# Designing a minibinder for alpha-ribazole phosphatase

The target is alpha-ribazole phosphatase from Bacteroidota, possibly a single domain of the full protein.

Target sequence: MEIHVIRHTRLIEGLNKCYGQSDIPVADSFQADAAEIKKLLQLPYDAVFCSPSKRCLMLSEELNLVEINIEPALKEMHFGSWENQSWDDIDRNQLEKWCNDFVNVRPPNGENLRDVYDRVINFIIDLKSKNYNKVLIITHAGVIRCIHAFFNNIALHEIFDIPVGFNEIFIYNT

The site combines a hydrophobic surface rich in aromatic side chains with charged and polar residues on nearby loops and helices. The binder has 64 residues and meets it with two helices and their adjoining loops.

Starting binder: HVKYNDMSPRAKELFFEAMILFIMVMRKAPHPLGLTQDQMDKKARELIKEAKAVNAIDKARENQ

Folding the sequences together gives this model.
């Protein structure tokens, strides 16, 4: 099975507020970015899986993809109570504990990196049990880092060393 | 594997800044100096590389 993975397009520049996990407007370059991504696609795909985030769904629509499977496991990391706080309001000691072990330390009511990795890799394992030849996944940078780490045996504490740009395609053979 | 708590003070400052930038990127939070999402991500990765290099230098000096 070939697993092709893309990130949503660039978001608006100069964000003046925190949006959390949802409803962030795409950049004015959206049409051009989607056109660049379309050139990278290797159609046809047997199935398409998309994060439920609006920025991912908008890209899937712009690419004229059909039979989109909305998959909650493809959501970006959830930062819990940190999602809507100013950095001045977050306890410095909690942030430093997270820096020391973001693999296992959770923001209050949030996900650690292990939680994200497990839900993403459980999805990948389930996907591998199906008789697809080629699939497309539309998701976020954090999820792509997890998929890349799984296929390349990269330790989770090194996850942020994995570069994930915009207008790129990642291909994994299984 | 070098944990944050085991880094030199200079390396800790660099690594902490990098991690805050990654959280800002993932939360889509605004940067106080107006950096874009792309600029914050690039700066964060550069700071991680610098933190590792500074830590190696500082650890070598501690063993002298």
């Amino acid at each position: 099975m070939e697993i092709h993975v893309i990130r949503h397009t660039r978001l608006i520049e100069g964000l003046n507020k925190c949006y959390g996990q949802s409803d962030i407007p795409v950049a004015d370059s959206f049409q051009a970015d989607a056109a660049e991504i379309k050139k990278l696609l290797q159609l046809p795909y047997d199935a398409v899986f998309c994060s439920p985030s609006k920025r991912c769904l908008m890209l899937s629509e712009e690419l004229n993809l059909v039979e989109i499977n909305i998959e909650p496991a493809l959501k970006e990391m959830h930062f819990g109570s940190w999602e809507n706080q100013s950095w001045d309001d977050i306890d410095r000691n909690q942030l430093e504990k997270w820096c020391n072990d973001f693999v296992n330390v959770r923001p209050p009511n949030g996900e650690n990196l292990r939680d994200v990795y497990d839900r993403v890799i459980n999805f990948i394992i389930d996907l591998k049990s199906k008789n697809y030849n080629k699939v497309l996944i539309i998701t976020h940078a954090g999820v792509i880092r997890c998929i890349h780490a799984f296929f390349n045996n990269i330790a989770l504490h090194e996850i942020f060393d994995i570069p994930v740009g915009f207008n790129e395609i990642f291909i994994y053979n299984t | 594997h070098v944990k944050y708590n085991d880094m030199s003070p200079r390396a800790k400052e660099l690594f902490f800044e990098a991690m805050i930038l990654f959280i800002m990127v993932m939360r889509k939070a605004p940067h106080p100096l107006g950096l874009t999402q792309d600029q914050m991500d690039k700066k964060a990765r550069e700071l991680i590389k610098e933190a590792k290099a500074v830590n190696a230098i500082d650890k070598a000096r501690e063993n002298q």

All structures and binding verdicts here come from computed models and interface scores, not from experiments. Each step alters the parent sequence, meaning the best design up to that point.

## Step 1: D41I

What happens when Asp41, in the binder's second helix, becomes isoleucine?

Result: The variant is far inferior by the score and is dropped. Asp41 forms a salt bridge with target Arg145, whereas the variant cannot be placed reliably on the target. Isoleucine has no charge to offer the arginine, which probably explains the loss.

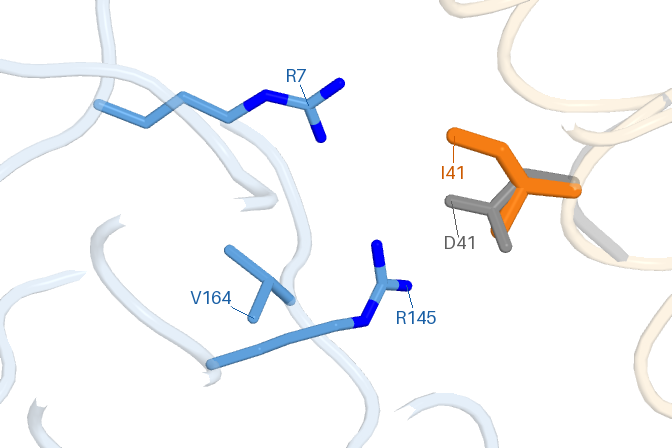
D41I, overlaid on the parent's pose near target Arg7, Arg145 and Val164, with the old side chain gray, the new one orange and target residues blue. Only one of the repeated predictions is pictured each time, with dashes for its possible hydrogen bonds; the description keeps to bonds found in a majority of the models.

## Step 2: F15L/R27E

How does the binder's first helix respond to leucine at 15 and glutamate at 27?

Result: A weaker binder is expected, so the parent sequence stays. Phe15 rests against target Cys99, while the smaller leucine finds no consistent partner. Arg27 hydrogen-bonds to the backbone of target Trp82, Glu83 and Gln85. Glutamate still touches target Phe79 and Glu83 but loses those bonds and the contact with Trp87. Binder Tyr4 also loses its hydrogen bond to target Glu96. Either replacement could be responsible.

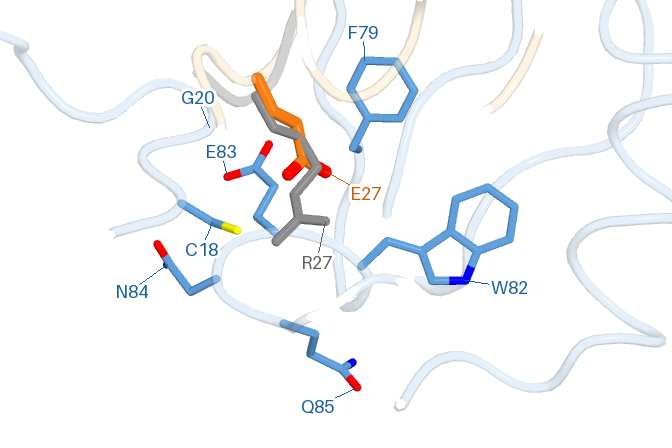
R27E beside target Phe79, Trp82, Glu83 and Gln85.

## Step 3: F16R

What does arginine do in place of Phe16 in the binder's first helix?

Result: It is superior by the score, and F16R enters the parent sequence. Phe16 lies against target Arg92, Leu95, Glu96 and Cys99. Arginine's long chain stays against Arg92, Leu95 and Cys99, and its tip forms a salt bridge with Glu96. That pairing seems to outweigh both the nearby positive charge of Arg92 and the loss of binder Tyr4's hydrogen bond to Glu96.

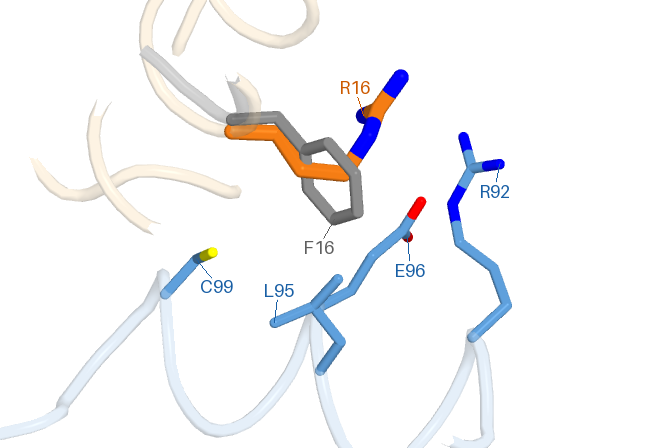
F16R among target Arg92, Leu95, Glu96 and Cys99.

## Step 4: F22H

How does histidine compare with Phe22 in the binder's first helix?

Result: The variant is expected to be a much weaker binder and is set aside. Phe22 leans on target Phe160, and with histidine the modelled complex becomes uncertain. A smaller, more polar ring may be a less dependable partner for phenylalanine, though the contacts alone do not explain so large a drop.

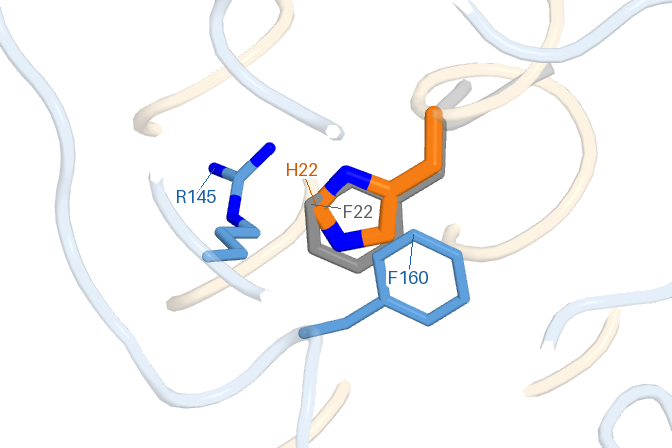
F22H near target Arg145 and Phe160.

## Step 5: K28D

What follows from reversing the charge of binder Lys28, in the loop after the first helix?

Result: The score is essentially level, and the parent sequence keeps lysine. Lys28 pairs with target Glu76 but sits near the positive Arg55. Aspartate pairs with Arg55 instead and hydrogen-bonds to target His8, while giving up Glu76 and Ile24. Elsewhere, binder Tyr4 regains its bond to target Glu96, and binder Arg27 loses its bond to target Gln85. The gains and losses appear to cancel.

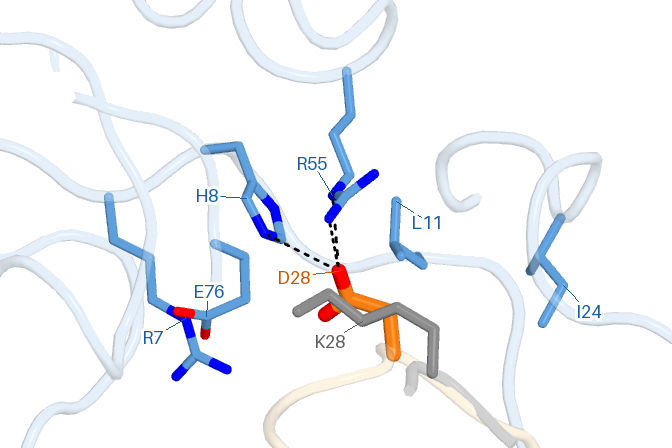
K28D among target His8, Leu11, Ile24, Arg55 and Glu76.

## Step 6: R16S

What is the effect of serine at binder position 16?

Result: By the score, it is greatly inferior, and arginine stays. No trustworthy binding arrangement emerges. Serine is probably too short to cover target Leu95 and Cys99 as phenylalanine and arginine do, and it cannot form the salt bridge with Glu96.

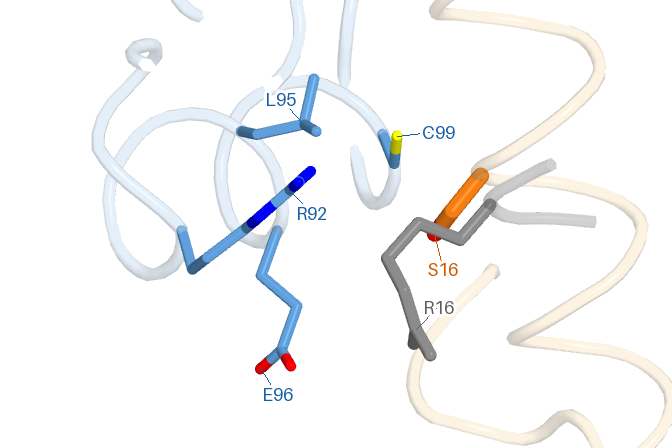
R16S with target Arg92, Leu95, Glu96 and Cys99.

## Step 7: K52A

What happens when Lys52, in the binder's second helix, is trimmed to alanine?

Result: Much weaker binding is expected, and the replacement is discarded. The salt bridge with target Asp161 disappears, and alanine makes no lasting contact. Distant interactions go too: binder Tyr4 with target Asn100 through a backbone bond, binder Arg16 with target Arg92, and binder Lys28 with target Glu76. This suggests that Lys52 helps position the whole binder.

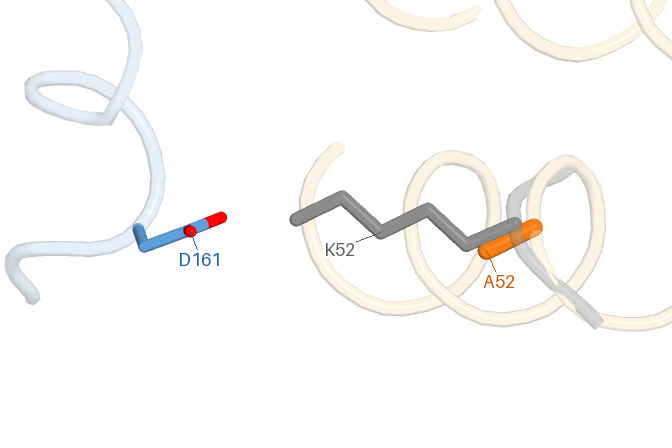
K52A next to target Asp161.

## Step 8: M26E/R27Y

How do glutamate at 26 and tyrosine at 27 fare at the end of the binder's first helix?

Result: The pair is far inferior by the score and is not kept. The model no longer settles on a bound position. Met26 lies against target Glu76, Phe79 and Phe160, where a negative charge would plausibly be unwelcome. Tyrosine is unlikely to reproduce the hydrogen bonds from binder Arg27 to the target's backbone. The two effects cannot be separated here.

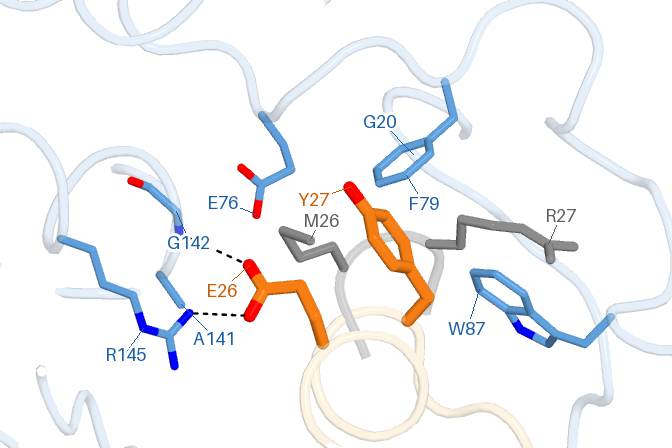
M26E/R27Y near target Glu76, Phe79, Trp87 and Arg145.

## Step 9: P30I

What does isoleucine do in place of Pro30, in the loop between the binder's helices?

Result: This design is expected to be a weaker binder, so proline stays. Pro30 only grazes target Lys17, and isoleucine just brushes target Gly14, Leu15 and Ile24. Such faint contacts do not explain the decline. Proline's rigidity may help shape the loop.

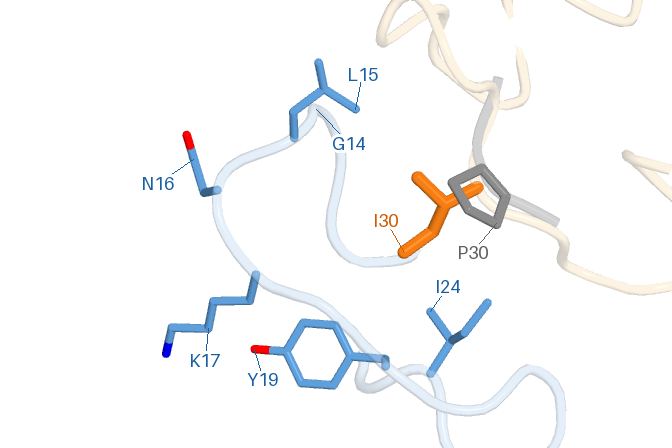
P30I near target Gly14, Leu15, Lys17 and Ile24.

## Step 10: R16E

What comes of a negative charge at binder position 16?

Result: The variant proves far inferior by the score and is rejected. Its placement on the target is unreliable. Although glutamate might pair with target Arg92, it would face Glu96, the partner of binder Arg16. It also offers less nonpolar surface to target Leu95 and Cys99 than phenylalanine does. Both drawbacks may contribute.

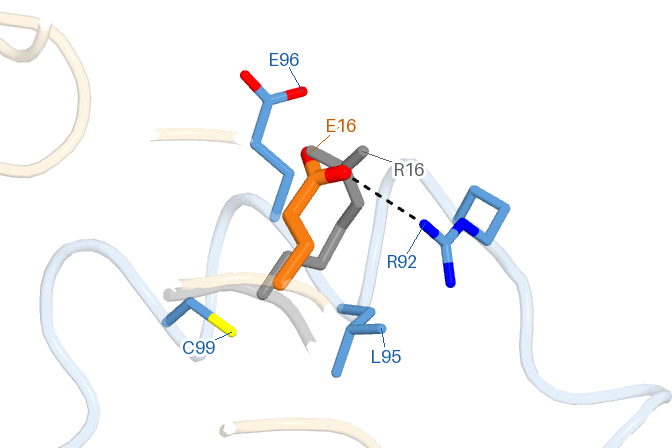
R16E with target Arg92, Leu95, Glu96 and Cys99.

## Step 11: M19E/Q37M

How does the binder respond to glutamate at 19 in its first helix and methionine at 37 in its second?

Result: A far weaker binder is expected, and neither replacement is retained. The prediction yields no dependable complex. Met19 nestles among target Trp98, Cys99, Phe102 and Phe160, where burying a charge should be costly. Gln37 bonds to target Glu13 through a backbone hydrogen bond, which methionine could in principle preserve. M19E is thus the likelier cause, but it is not tested alone.

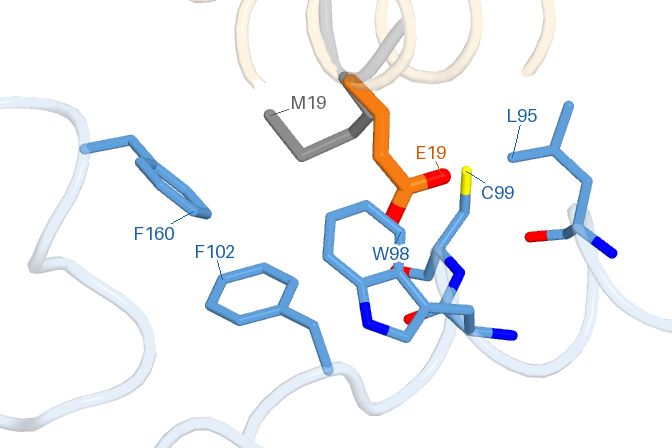
M19E, overlaid on the parent's pose, among target Trp98, Cys99, Phe102 and Phe160.

## Step 12: F22W

What does a larger ring do at binder position 22?

Result: The variant is comparable by the score, and phenylalanine stays. Tryptophan keeps the contact with target Phe160 and also reaches Trp98. Binder Ile48 gains contact with Phe160 while binder Met26 loses it. The extra bulk seems to redistribute the packing without improving it.

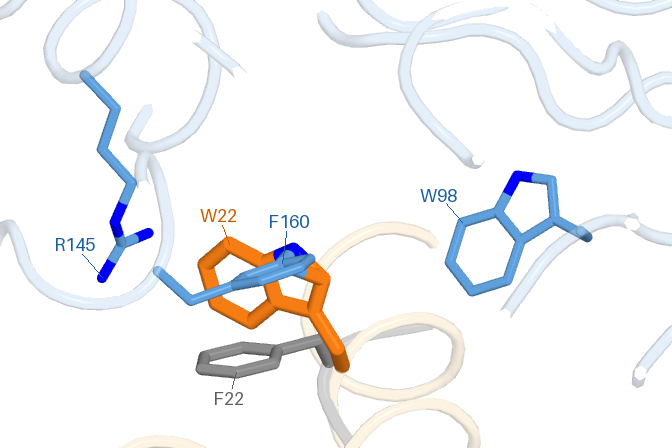
F22W beside target Trp98, Arg145 and Phe160.

## Step 13: I20M/D38E

What follows from methionine at 20 in the binder's first helix and glutamate at 38 in its second?

Result: This design is expected to be a stronger binder, and both replacements join the parent sequence. Like isoleucine, Met20 touches target Trp87 and Leu95, but it also extends to Ile90. Glu38 preserves aspartate's salt bridge with target Arg10 and its contact with Phe166, and now lies along Arg10 as well. Binder Leu21 and His31 come to rest on target Trp87, and binder Asn5 adds a hydrogen bond to target Asn100. Longer reach with similar chemistry may explain the gain, though neither replacement can be credited alone.

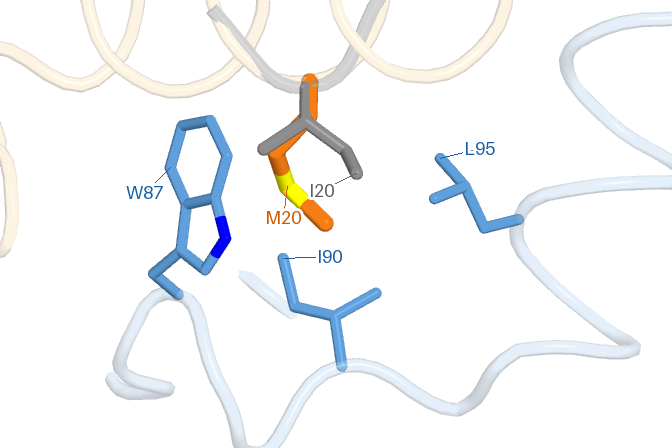
I20M with target Trp87, Ile90 and Leu95.

## Step 14: F22H/K28D

How do histidine at binder position 22 and aspartate at 28 behave together?

Result: Expected binding is about the same, and the parent sequence is unchanged. His22 holds the contact with target Phe160, and Asp28 turns the charge conflict with target Arg55 into a salt bridge. Binder Tyr4 regains its bond to target Glu96. Meanwhile, binder His1 loses its hydrogen bond to target His157, and binder Pro30 and Ile48 lose touch with target Asn16 and Phe160, respectively.

Histidine can therefore fit here despite step 4. K28D may compensate for it, but the parent sequence has also changed since then.

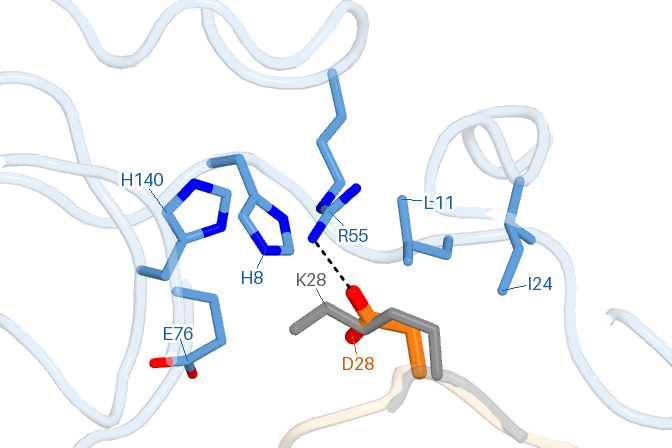
K28D near target Leu11, Ile24, Arg55 and Glu76.

## Step 15: F22H/M24L

What if histidine at 22 is instead paired with leucine at 24, also in the binder's first helix?

Result: The score marks this pair as far inferior, and it is dropped. The parent sequence has Phe22 against target Phe160 and Met24 against target Trp87, but the variant has no well-defined bound arrangement. Histidine may be tolerated only with support such as Asp28, or branched leucine may fit Trp87 poorly. This step cannot distinguish the two.

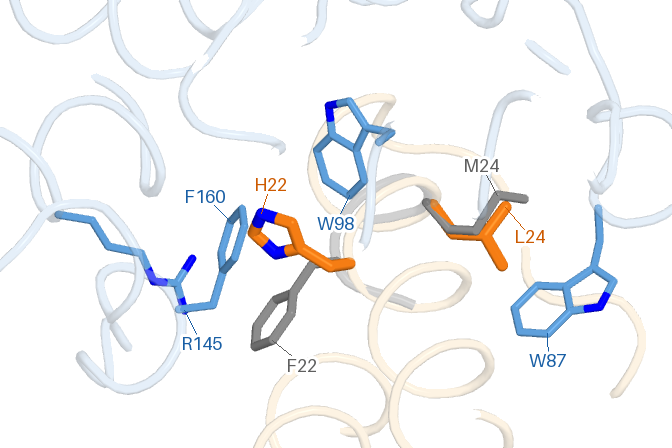
F22H/M24L, overlaid on the parent's pose, near target Trp87, Trp98 and Phe160.

## Step 16: M26N/Q37K

What happens with asparagine at binder position 26 and lysine at 37?

Result: The variant is expected to be a much weaker binder, and the parent sequence stands. How it would sit on the target is unresolved. Short, polar asparagine probably cannot match Met26 against target Phe79 and Phe160, and lysine may disturb the contact Gln37 makes with target Glu13. Both positions are only ever changed alongside another, so the cause remains uncertain.

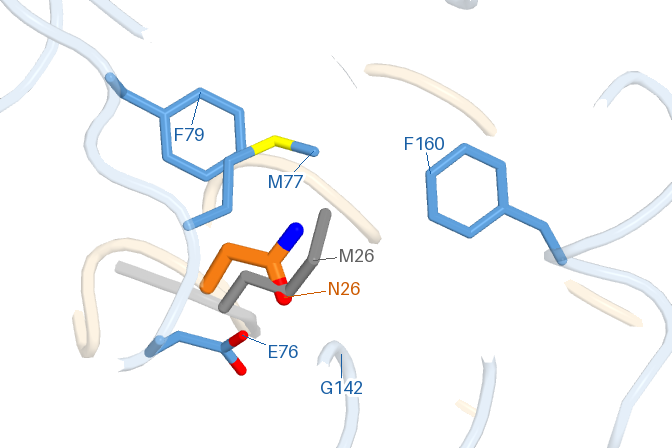
M26N, overlaid on the parent's pose, near target Glu76, Phe79 and Phe160.

## The resulting design

The best design carries F16R/I20M/D38E. It is far superior to the starting binder by the score, and its interface is predicted with confidence.

Final binder: HVKYNDMSPRAKELFREAMMLFIMVMRKAPHPLGLTQEQMDKKARELIKEAKAVNAIDKARENQ

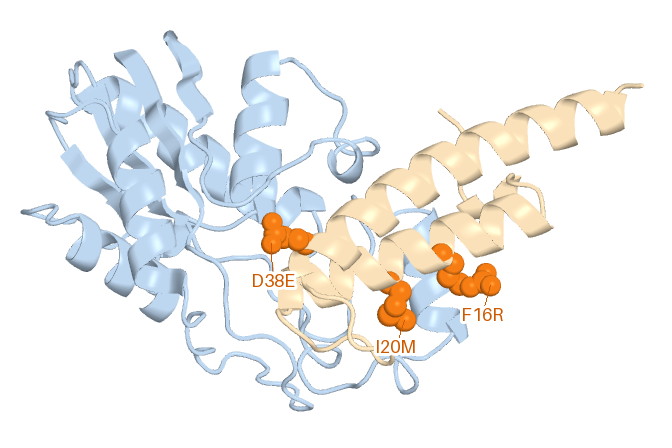
The whole final complex, with the target pale blue, the binder pale orange and the side chains that differ from the start as orange spheres.

## What this target wants from a binder

The predictions favor a nonpolar face on the binder's first helix. Met19, Met20, Phe22, Ile23, Met24 and Met26 together cover target Phe79, Trp87, Leu95, Trp98 and Phe160. Position 22 accepts phenylalanine or tryptophan, while histidine holds up only in the design that also has Asp28.

Around this core, they favor well-matched charges: binder Arg16 with target Glu96, binder Asp41 with target Arg145, and binder Lys52 with target Asp161. An acid at binder position 38 pairs with target Arg10, and binder Arg27 bonds to the backbone of the target loop around Glu83. Binder position 28 accepts either lysine or aspartate.

The predictions argue against serine or glutamate at binder position 16, removing the charges at 41 or 52, and replacing Pro30 with isoleucine. With less certainty, because the evidence comes from paired replacements, they also argue against polar side chains at 19 or 26 and against giving up Arg27.